Scientist: Two sequences to start. The target is a DUF721 domain-containing protein from the Bacteroidota/Chlorobiota group, possibly one domain of it: MRRTNTEPLKDVIQRFLKIYGGDRKIKEIKLQNSWANVVGNNVDRQTEFIKISKSTFYVKLNSSVVKHELSMMKSKIIKRLNEEVGETLINEIVFL
The binder is a nanobody, and this starting version is our first reference: EVQLVESGGGLVQAGGSLRLSCVASGIRVRASILAWYRQPPGNERDWVATIILDYIEYADSVKGRFTVSRDNAKNTLYLQMNSLEPEDTATYYCWDEFSDIWGQGTLVTVSS

Co-folded model of the target and the binder:
């Protein structure tokens, strides 16, 4: 139930889109938002940052053991992340 | 399942400071569209601030006094409130735009 005026939020989102280049950026944010659900909270806590550029998902992890484990699961992780946004947004993961 | 839990509210004298926390589960605070809202007694919920990645905007009434930040390791969004005024008295809520989930709120009372 919404009992609030959403006009300010809509304006903020529109200004953000003008800076960051449109609807694709929102889908990128949603895909990044799904990381914890796909890899689990323990892995998420090891995640320093995420960046998407072109169709590549860049992720920096604080643990080389976790990085190694996830590298063996790239295809599954890519599939799950794309499913969360309902389209194929990324086709590669790079561990930094 | 998305959950948001606010805390840190309380009674503070005018001119004082409080830091509110919003602990999230089911989403990443670093990769969501998150907002703080407040509901003064007897009034509608008013927008306070929004954070999208590193982009942050504030309502004019709190600009310069309130600061949004987050701790990604704790998956927590913060609202630092400085130079509090009686007009800031409200129940404060965090909100996730993607899931349309609200926290239950934390009461801030500013006495003169």
């Amino acid at each position: 139930m919404r009992r609030t005026n959403t006009e300010p939020l809509k304006d903020v989102i529109q200004r953000f889109l003008k800076i960051y280049g449109g609807d694709r950026k929102i889908k990128e944010i949603k895909l990044q938002n799904s990381w914890a659900n796909v890899v689990g909270n323990n892995v998420d806590r090891q995640t320093e940052f995420i960046k998407i550029s072109k169709s590549t998902f860049y992720v920096k992890l604080n643990s080389s053991v976790v990085k190694h484990e996830l590298s063996m699961m790239k295809s599954k992780i890519i599939k799950r992340l794309n499913e969360e946004v309902g389209e194929t947004l990324i086709n590669e993961i790079v561990f930094l | 399942e998305v959950q948001l839990v606010e805390s840190g509210g309380g009674l503070v004298q005018a001119g004082g400071s409080l830091r509110l926390s919003c602990v999230a589960s089911g989403i990443r605070v670093r990769a969501s569209i998150l907002a703080w809202y407040r509901q003064p007694p007897g009034n509608e919920r008013d927008w306070v601030a929004t954070i999208i990645l590193d982009y942050i905007e504030y309502a004019d009434s709190v600009k310069g006094r309130f600061t949004v930040s987050r701790d990604n390791a704790k998956n927590t969004l913060y609202l630092q409130m400085n130079s509090l005024e009686p007009e800031d008295t409200a129940t404060y809520y965090c909100w996730d735009e993607f899931s349309d989930i609200w926290g239950q709120g934390t009461l801030v009372t500013v006495s003169s």

Scientist: Where does it sit, and how do we know?

Colleague: On a mostly helical face of the target. Leu9, Val12, Ile13, Phe16, Ile19, Ile26 and Ile29 form a greasy patch, with Arg15, Lys25, Lys30, Asn33 and Asp44 adding charge and polarity. The binder meets it with all three CDRs. The structures are models, and whether a substitution strengthens, weakens or preserves binding is also judged by computation, not measurement. Real binding is unknown. Numbers simply count along each chain, not by an antibody scheme.

Scientist: Would p.Ser32Asp/p.Tyr55Thr help or hurt the interaction? In CDR1, Ser32 only grazes target Ile29 and Asn33. In CDR2, Tyr55 lies against Val12, Phe16 and Ile19.

Colleague: Hurt, by prediction, so the reference stands. The model can't place either new residue reliably. Threonine is smaller and has no ring to cover the greasy patch, which may contribute, but the pair isn't separated.

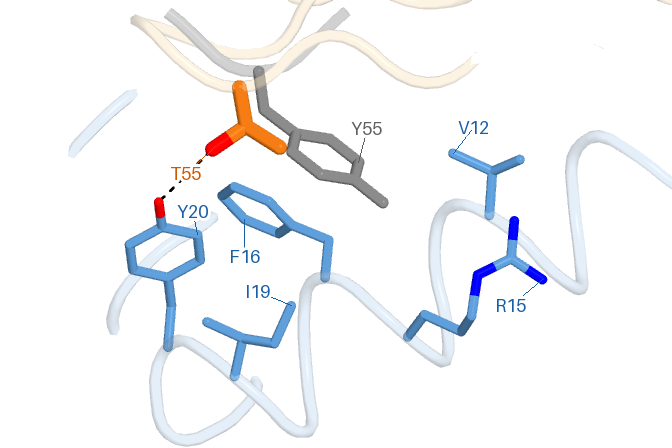
Close-up of p.Tyr55Thr, old side chain gray, new one orange, with target Val12, Arg15, Phe16, Ile19 and Tyr20 in blue. Each close-up shows one of several predicted models, with close polar atoms joined by dashes; the text follows the consensus of the predictions, so the two can differ.

Scientist: Say we engineer p.Ala31Ser/p.Tyr55Phe into the binder. Gain, loss, or no real change? Ala31, in CDR1, touches target Gln32 and Asn33; Tyr55 has the contacts you just heard.

Colleague: No real change is predicted, and the reference stays. Ser31 hydrogen-bonds Gln32, and its backbone bonds Asn33. Phe55 keeps all the old contacts and adds Arg15 and Tyr20. Elsewhere, Arg28 loses its backbone bond to Asn33 and Phe98 loses Ile26, so gains and losses may cancel.

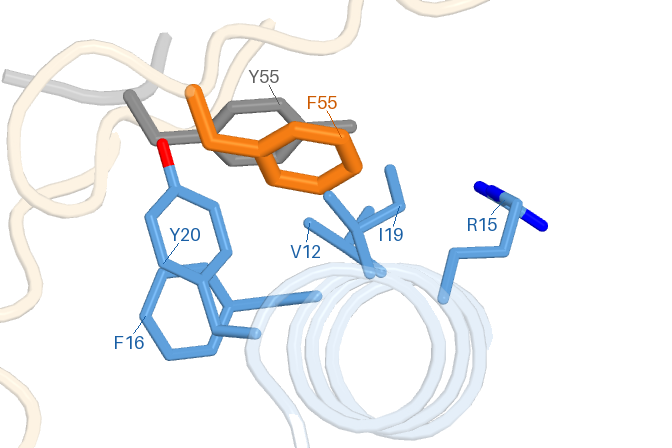
Close-up of p.Tyr55Phe with target Val12, Arg15, Phe16, Ile19 and Tyr20.

Scientist: Determine whether binding rises after p.Ile27Pro/p.Ile33Thr. Both are in CDR1. Ile27 rests on target Asn33; Ile33 skims Leu9, Ile13 and Ile26.

Colleague: No, the prediction is that it falls, and the mutant is dropped. Neither new residue settles into a dependable position. Proline stiffens a loop and threonine is more polar than isoleucine; either could matter.

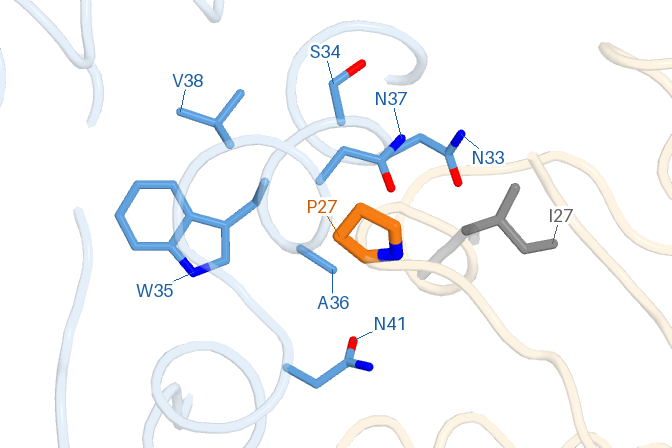
Close-up of p.Ile27Pro, laid onto the earlier design's pose, with target Asn33, Trp35, Ala36 and neighbouring residues.

Scientist: Claim: the p.Gly26Ile/p.Ile27Leu/p.Glu57Ser mutant is a better binder than the reference. Agree or disagree? Gly26 just brushes target Asn37, Ile27 rests on Asn33, and Glu57 in CDR2 touches Val12 and forms a salt bridge with Arg15.

Colleague: Disagree; it's predicted to bind worse, and the reference holds. None of the three new residues has a trustworthy placement. Serine has no charge to offer Arg15, a plausible part of the loss, though three changes came at once.

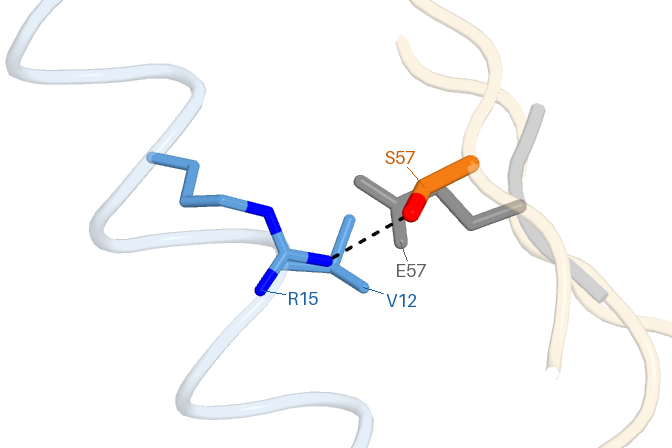
Close-up of p.Glu57Ser with target Val12 and Arg15.

Scientist: Choose one label for p.Arg28Tyr/p.Ala31Tyr: beneficial, detrimental, or neutral. In CDR1, Arg28 touches target Ala36 and Asp44, has a salt bridge with Asp44, and bonds Asn33 through its backbone. Ala31 touches Gln32 and Asn33.

Colleague: Beneficial, by a large predicted margin. Both substitutions carry forward into a new reference. Tyr28 keeps the backbone bond, trades the salt bridge for a hydrogen bond to Asp44, and adds contact with Asn33 and Trp35. Tyr31 keeps its neighbours, and its side chain bonds the backbone of Ile50. Tyrosine's size and polarity probably suit this mixed surface, though the two aren't separated.

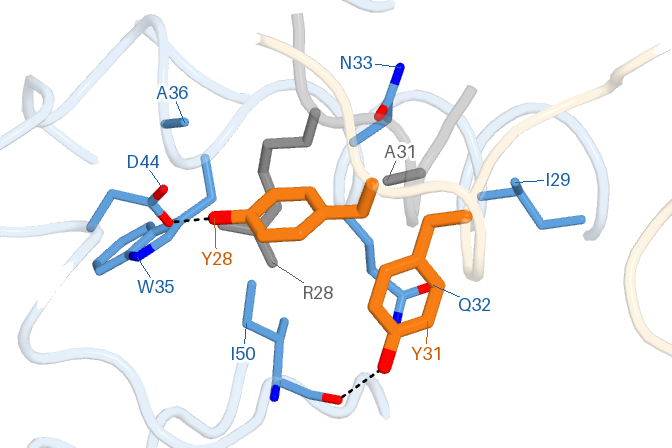
Close-up of p.Arg28Tyr/p.Ala31Tyr with target Gln32, Asn33, Trp35, Asp44, Ile50 and nearby residues.

Scientist: Would p.Thr50His/p.Phe98Leu help or hurt? Thr50 in CDR2 touches target Leu9 and Val12. Phe98 in CDR3 covers Ile26, Ile29, Lys30 and Asn33.

Colleague: Hurt, with a large predicted drop; the reference is unchanged. His50 keeps both contacts, but Leu98 keeps only Lys30. Ile52 also loses Ile13, while Tyr31 gains Ile50 and Leu53 gains Lys25. The loss of the aromatic ring at 98 is the likelier cause, though histidine isn't cleared.

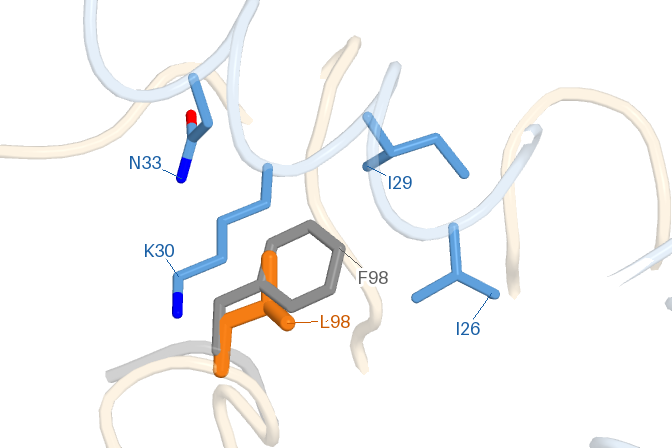
Close-up of p.Phe98Leu with target Ile26, Ile29, Lys30 and Asn33.

Scientist: Say we engineer p.Tyr31Trp/p.Ile52Asp. Gain, loss, or no real change? Tyr31 has the contacts it just gained; Ile52, in CDR2, sits on target Ile13 and Phe16.

Colleague: A large loss is predicted, and neither is kept. The model finds no stable arrangement for either. Aspartate puts a charge beside greasy residues, which probably hurts, but tryptophan's share is unknown.

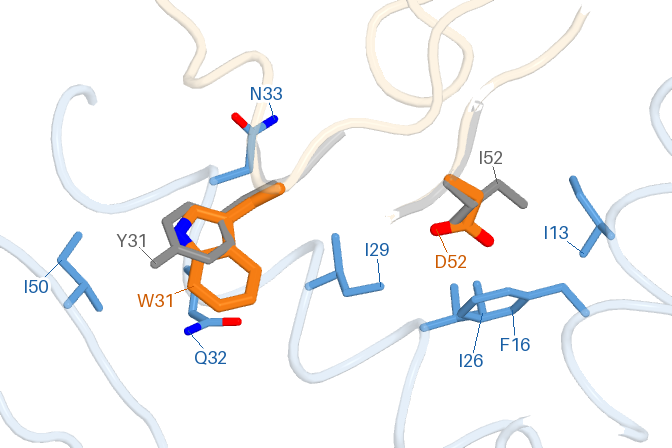
Close-up of p.Tyr31Trp/p.Ile52Asp, laid onto the earlier design's pose, with target Ile13, Phe16, Gln32, Asn33, Ile50 and nearby residues.

Scientist: Determine whether binding rises after p.Tyr28Leu/p.Glu57Ser. Tyr28 has hydrogen bonds to target Asn33 and Asp44 and touches Trp35 and Ala36; Glu57 still pairs with Arg15.

Colleague: No, it falls far in the prediction. The reference stays. Leu28 still touches Trp35 and Asp44 but loses both hydrogen bonds. Ser57 keeps Val12 and swaps the salt bridge for a hydrogen bond to Arg15. Small gains by Tyr31 and Tyr55 don't rescue it. Losing polar partners for Asp44 and Arg15 is a likely reason.

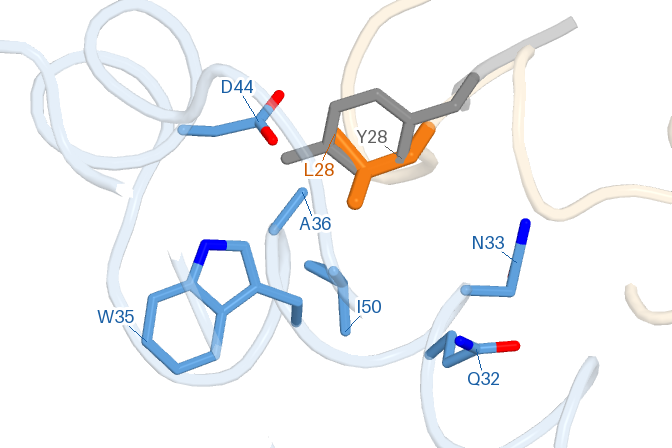
Close-up of p.Tyr28Leu with target Gln32, Asn33, Trp35, Ala36, Asp44 and Ile50.

Scientist: Claim: the p.Tyr31Leu/p.Leu53Thr/p.Tyr55Pro mutant beats the reference. Agree or disagree? Tyr31 touches target Gln32 and Asn33 and bonds Ile50's backbone, Leu53 sits on Phe16 and Ile29, and Tyr55 covers Val12, Phe16, Ile19 and Tyr20.

Colleague: Disagree; it's predicted to bind far worse, so nothing changes. No replacement has a credible pose. Two aromatic rings vanish together, probably uncovering much of the surface, but the three effects can't be divided.

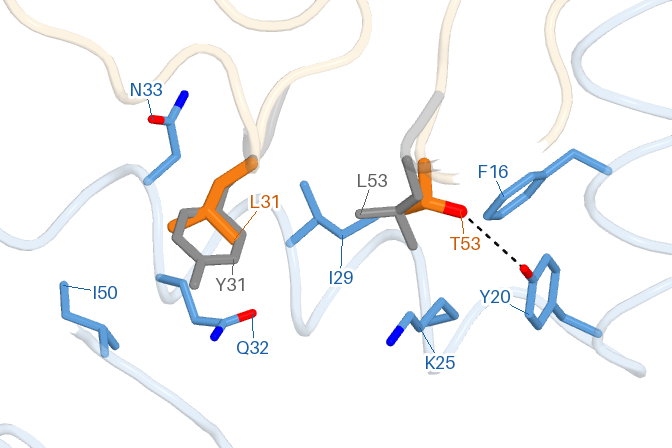
Close-up of p.Tyr31Leu/p.Leu53Thr with target Phe16, Tyr20, Lys25, Ile29, Gln32, Asn33 and Ile50.

Scientist: Choose a label for p.Tyr28His/p.Tyr31Phe: beneficial, detrimental, or neutral. Both tyrosines have the contacts already described.

Colleague: Neutral, by prediction, so the tyrosines stay. His28 keeps the hydrogen bond to Asp44 but loses Asn33, Trp35 and Ala36. Phe31 loses the side-chain bond to Ile50, yet packs against that residue and bonds Asn33 through its backbone. Both replacements stay aromatic, which may be why little changes.

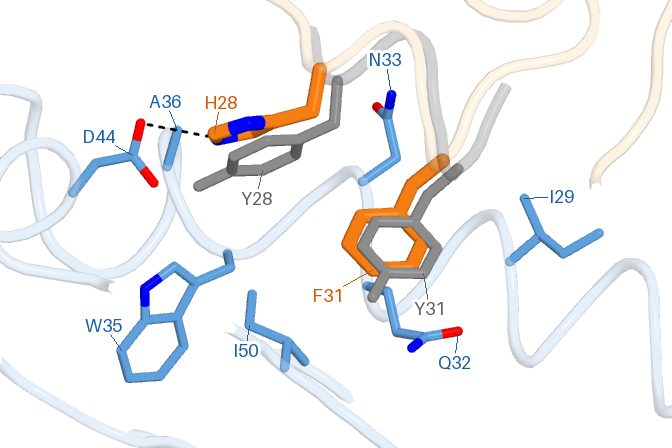
Close-up of p.Tyr28His/p.Tyr31Phe with target Gln32, Asn33, Trp35, Asp44, Ile50 and nearby residues.

Scientist: Would p.Glu57Trp/p.Glu97Tyr/p.Asp100Lys help or hurt? Glu57 touches target Val12 and pairs with Arg15. In CDR3, Glu97 grazes Leu9 and Asp100 touches nothing steadily.

Colleague: Help, plainly, in the prediction. All three enter the new reference. Trp57 gives up the salt bridge but covers Val12, Arg15 and Phe16; Tyr97 now lies on Leu9 and Ile13. Lys100 still has no steady contact. Replacing acids with aromatics probably suits the greasy patch, though no single substitution is isolated.

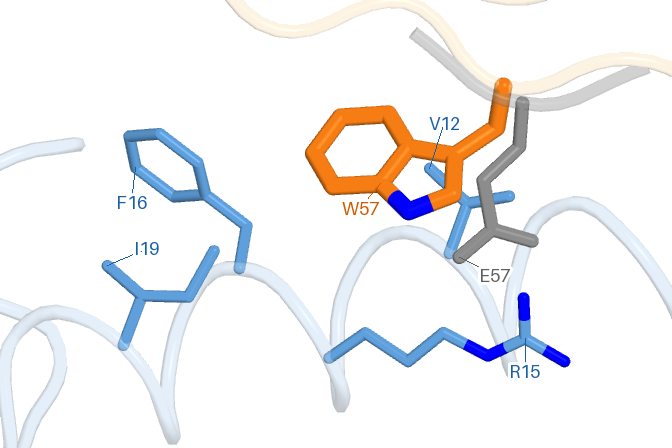
Close-up of p.Glu57Trp with target Val12, Arg15, Phe16 and Ile19.

Scientist: Say we engineer p.Tyr28Lys/p.Leu53Met. Gain, loss, or no real change? Tyr28 bonds target Asn33, Ala36 and Asp44; Leu53 touches Phe16, Lys25 and Ile29.

Colleague: A plain gain is predicted, and both carry forward. Lys28 has fewer neighbours but forms a salt bridge with Asp44 and bonds its backbone. Met53 keeps its contacts and adds Tyr20. Opposite charge at 28 and a longer greasy side chain at 53 are both plausible contributors.

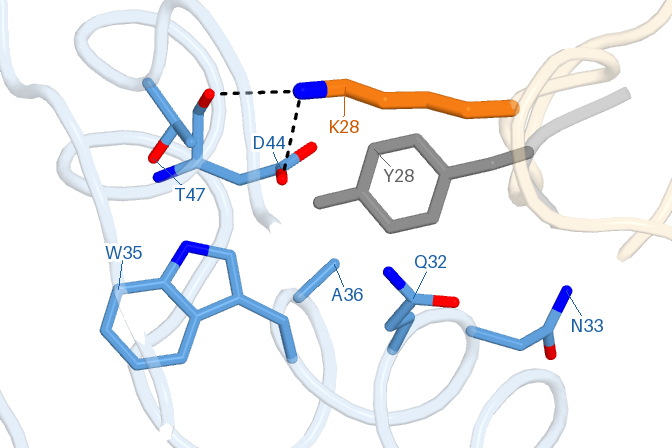
Close-up of p.Tyr28Lys with target Gln32, Asn33, Trp35, Ala36, Asp44 and Thr47.

Scientist: Determine whether binding rises after p.Ser32Asp/p.Ile52Leu/p.Trp95Phe. Ser32 now hydrogen-bonds target Asn33, Ile52 sits on Phe16, and Trp95 in CDR3 covers Leu9.

Colleague: No, a steep fall is predicted, and the reference remains. All three positions lose a believable placement, so the contacts don't say which change matters, or why.

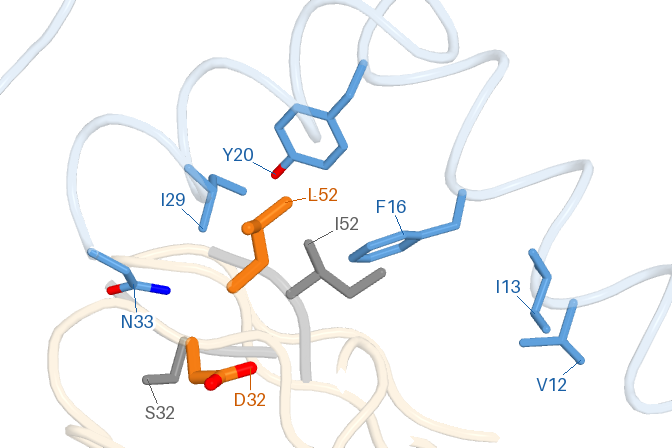
Close-up of p.Ser32Asp/p.Ile52Leu with target Val12, Ile13, Phe16, Tyr20, Ile29 and Asn33.

Scientist: Claim: the p.Met53Ile/p.Trp57Asp mutant is the better binder. Agree or disagree? Met53 touches target Phe16, Tyr20, Lys25 and Ile29; Trp57 covers Val12, Arg15, Phe16 and Ile19.

Colleague: Disagree; it's predicted to be far worse, and both are dropped. Ile53 keeps only Lys25 and Ile29. Asp57 keeps Val12 and forms a salt bridge with Arg15, but loses Phe16 and Ile19. That charge pair apparently doesn't repay the lost greasy contact.

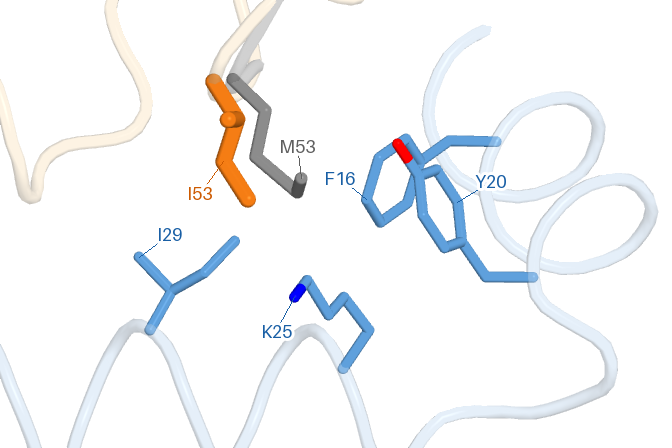
Close-up of p.Met53Ile with target Phe16, Tyr20, Lys25 and Ile29.

Scientist: Choose a label for p.Ile52Val/p.Met53Lys/p.Phe98Tyr. Ile52 sits on target Phe16, Met53 has the contacts just listed, and Phe98 covers Ile26, Ile29, Lys30 and Asn33.

Colleague: Detrimental, strongly so by prediction; the reference is untouched. None of the new side chains is placed with confidence. Lys53 would bring positive charge towards Lys25, a possible problem, but the other two changes may matter as well.

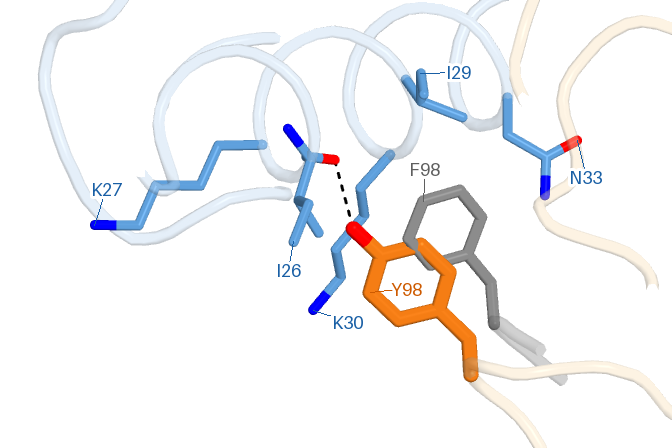
Close-up of p.Phe98Tyr with target Ile26, Lys27, Ile29, Lys30 and Asn33.

Scientist: Would p.Arg30Tyr/p.Trp57Glu help or hurt? Arg30 in CDR1 merely skims target Glu48 and Phe49; Trp57 is as before.

Colleague: Hurt, by a wide predicted margin, so Trp57 and Arg30 stay. Tyr30 finds no steady partner. Glu57 regains the salt bridge with Arg15 and keeps Val12 but loses Phe16 and Ile19, and Met53 lets go of Phe16 and Tyr20. Losing the large ring is the likelier cause, though Tyr30 isn't ruled out.

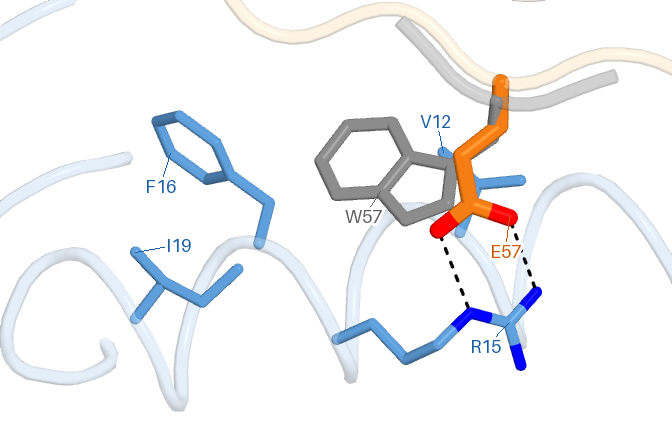
Close-up of p.Trp57Glu with target Val12, Arg15, Phe16 and Ile19.

Scientist: Say we engineer p.Tyr55Leu/p.Phe98Ala. Gain, loss, or no real change? Tyr55 lies on target Phe16, Ile19 and Tyr20; Phe98 still covers Ile26, Ile29, Lys30 and Asn33.

Colleague: A large loss is predicted, and the reference survives. Neither new residue can be placed securely. Both substitutions remove an aromatic ring, which probably costs coverage, but their shares are unknown.

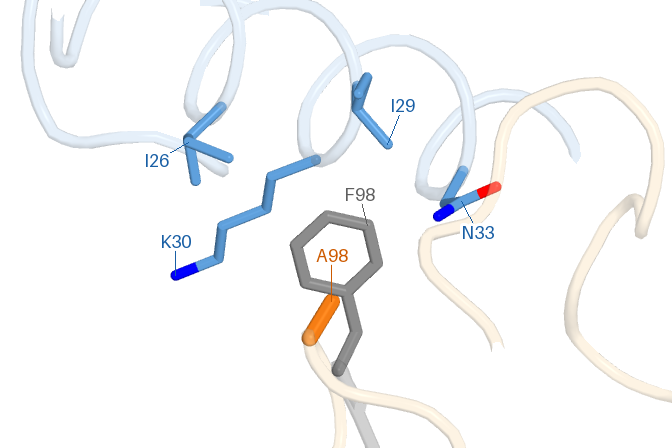
Close-up of p.Phe98Ala with target Ile26, Ile29, Lys30 and Asn33.

Scientist: So which design ends up best?

Colleague: The reference from p.Tyr28Lys/p.Leu53Met, predicted to be far better than the start. It differs by p.Arg28Lys, p.Ala31Tyr, p.Leu53Met, p.Glu57Trp, p.Glu97Tyr and p.Asp100Lys: EVQLVESGGGLVQAGGSLRLSCVASGIKVRYSILAWYRQPPGNERDWVATIIMDYIWYADSVKGRFTVSRDNAKNTLYLQMNSLEPEDTATYYCWDYFSKIWGQGTLVTVSS

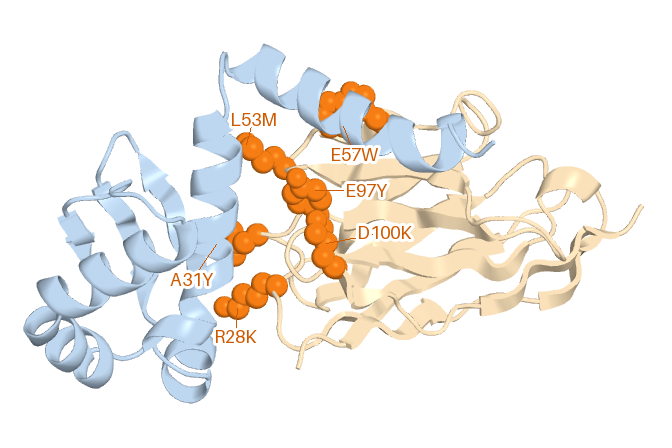
The whole final complex, target pale blue and binder pale orange, with side chains that differ from the start as orange spheres.

Scientist: What does this target want from a binder?

Colleague: The predictions favor broad greasy and aromatic cover, with charge kept to the edge. Position 28 wants a polar side chain that reaches Asp44: lysine is in the best design, tyrosine and histidine score alike, and leucine appears only in a failed pair. At 31, tyrosine or phenylalanine looks suitable; tryptophan and leucine fall in failed combinations.

In CDR2, keep Ile52, a long greasy residue at 53, and an aromatic at 55, where phenylalanine is tolerated. Position 57 favors tryptophan over Arg15-pairing acids. In CDR3, keep Phe98 over Ile26 and Ile29, since leucine, tyrosine and alanine all appear in losing mutants. Trp95 and Tyr97 cover Leu9, with Tyr97 also reaching Ile13.

Avoid charge at 52 or 53, and small or kinked residues at 55. Most of these substitutions were tested in company, so treat each as a lead, not a proven rule.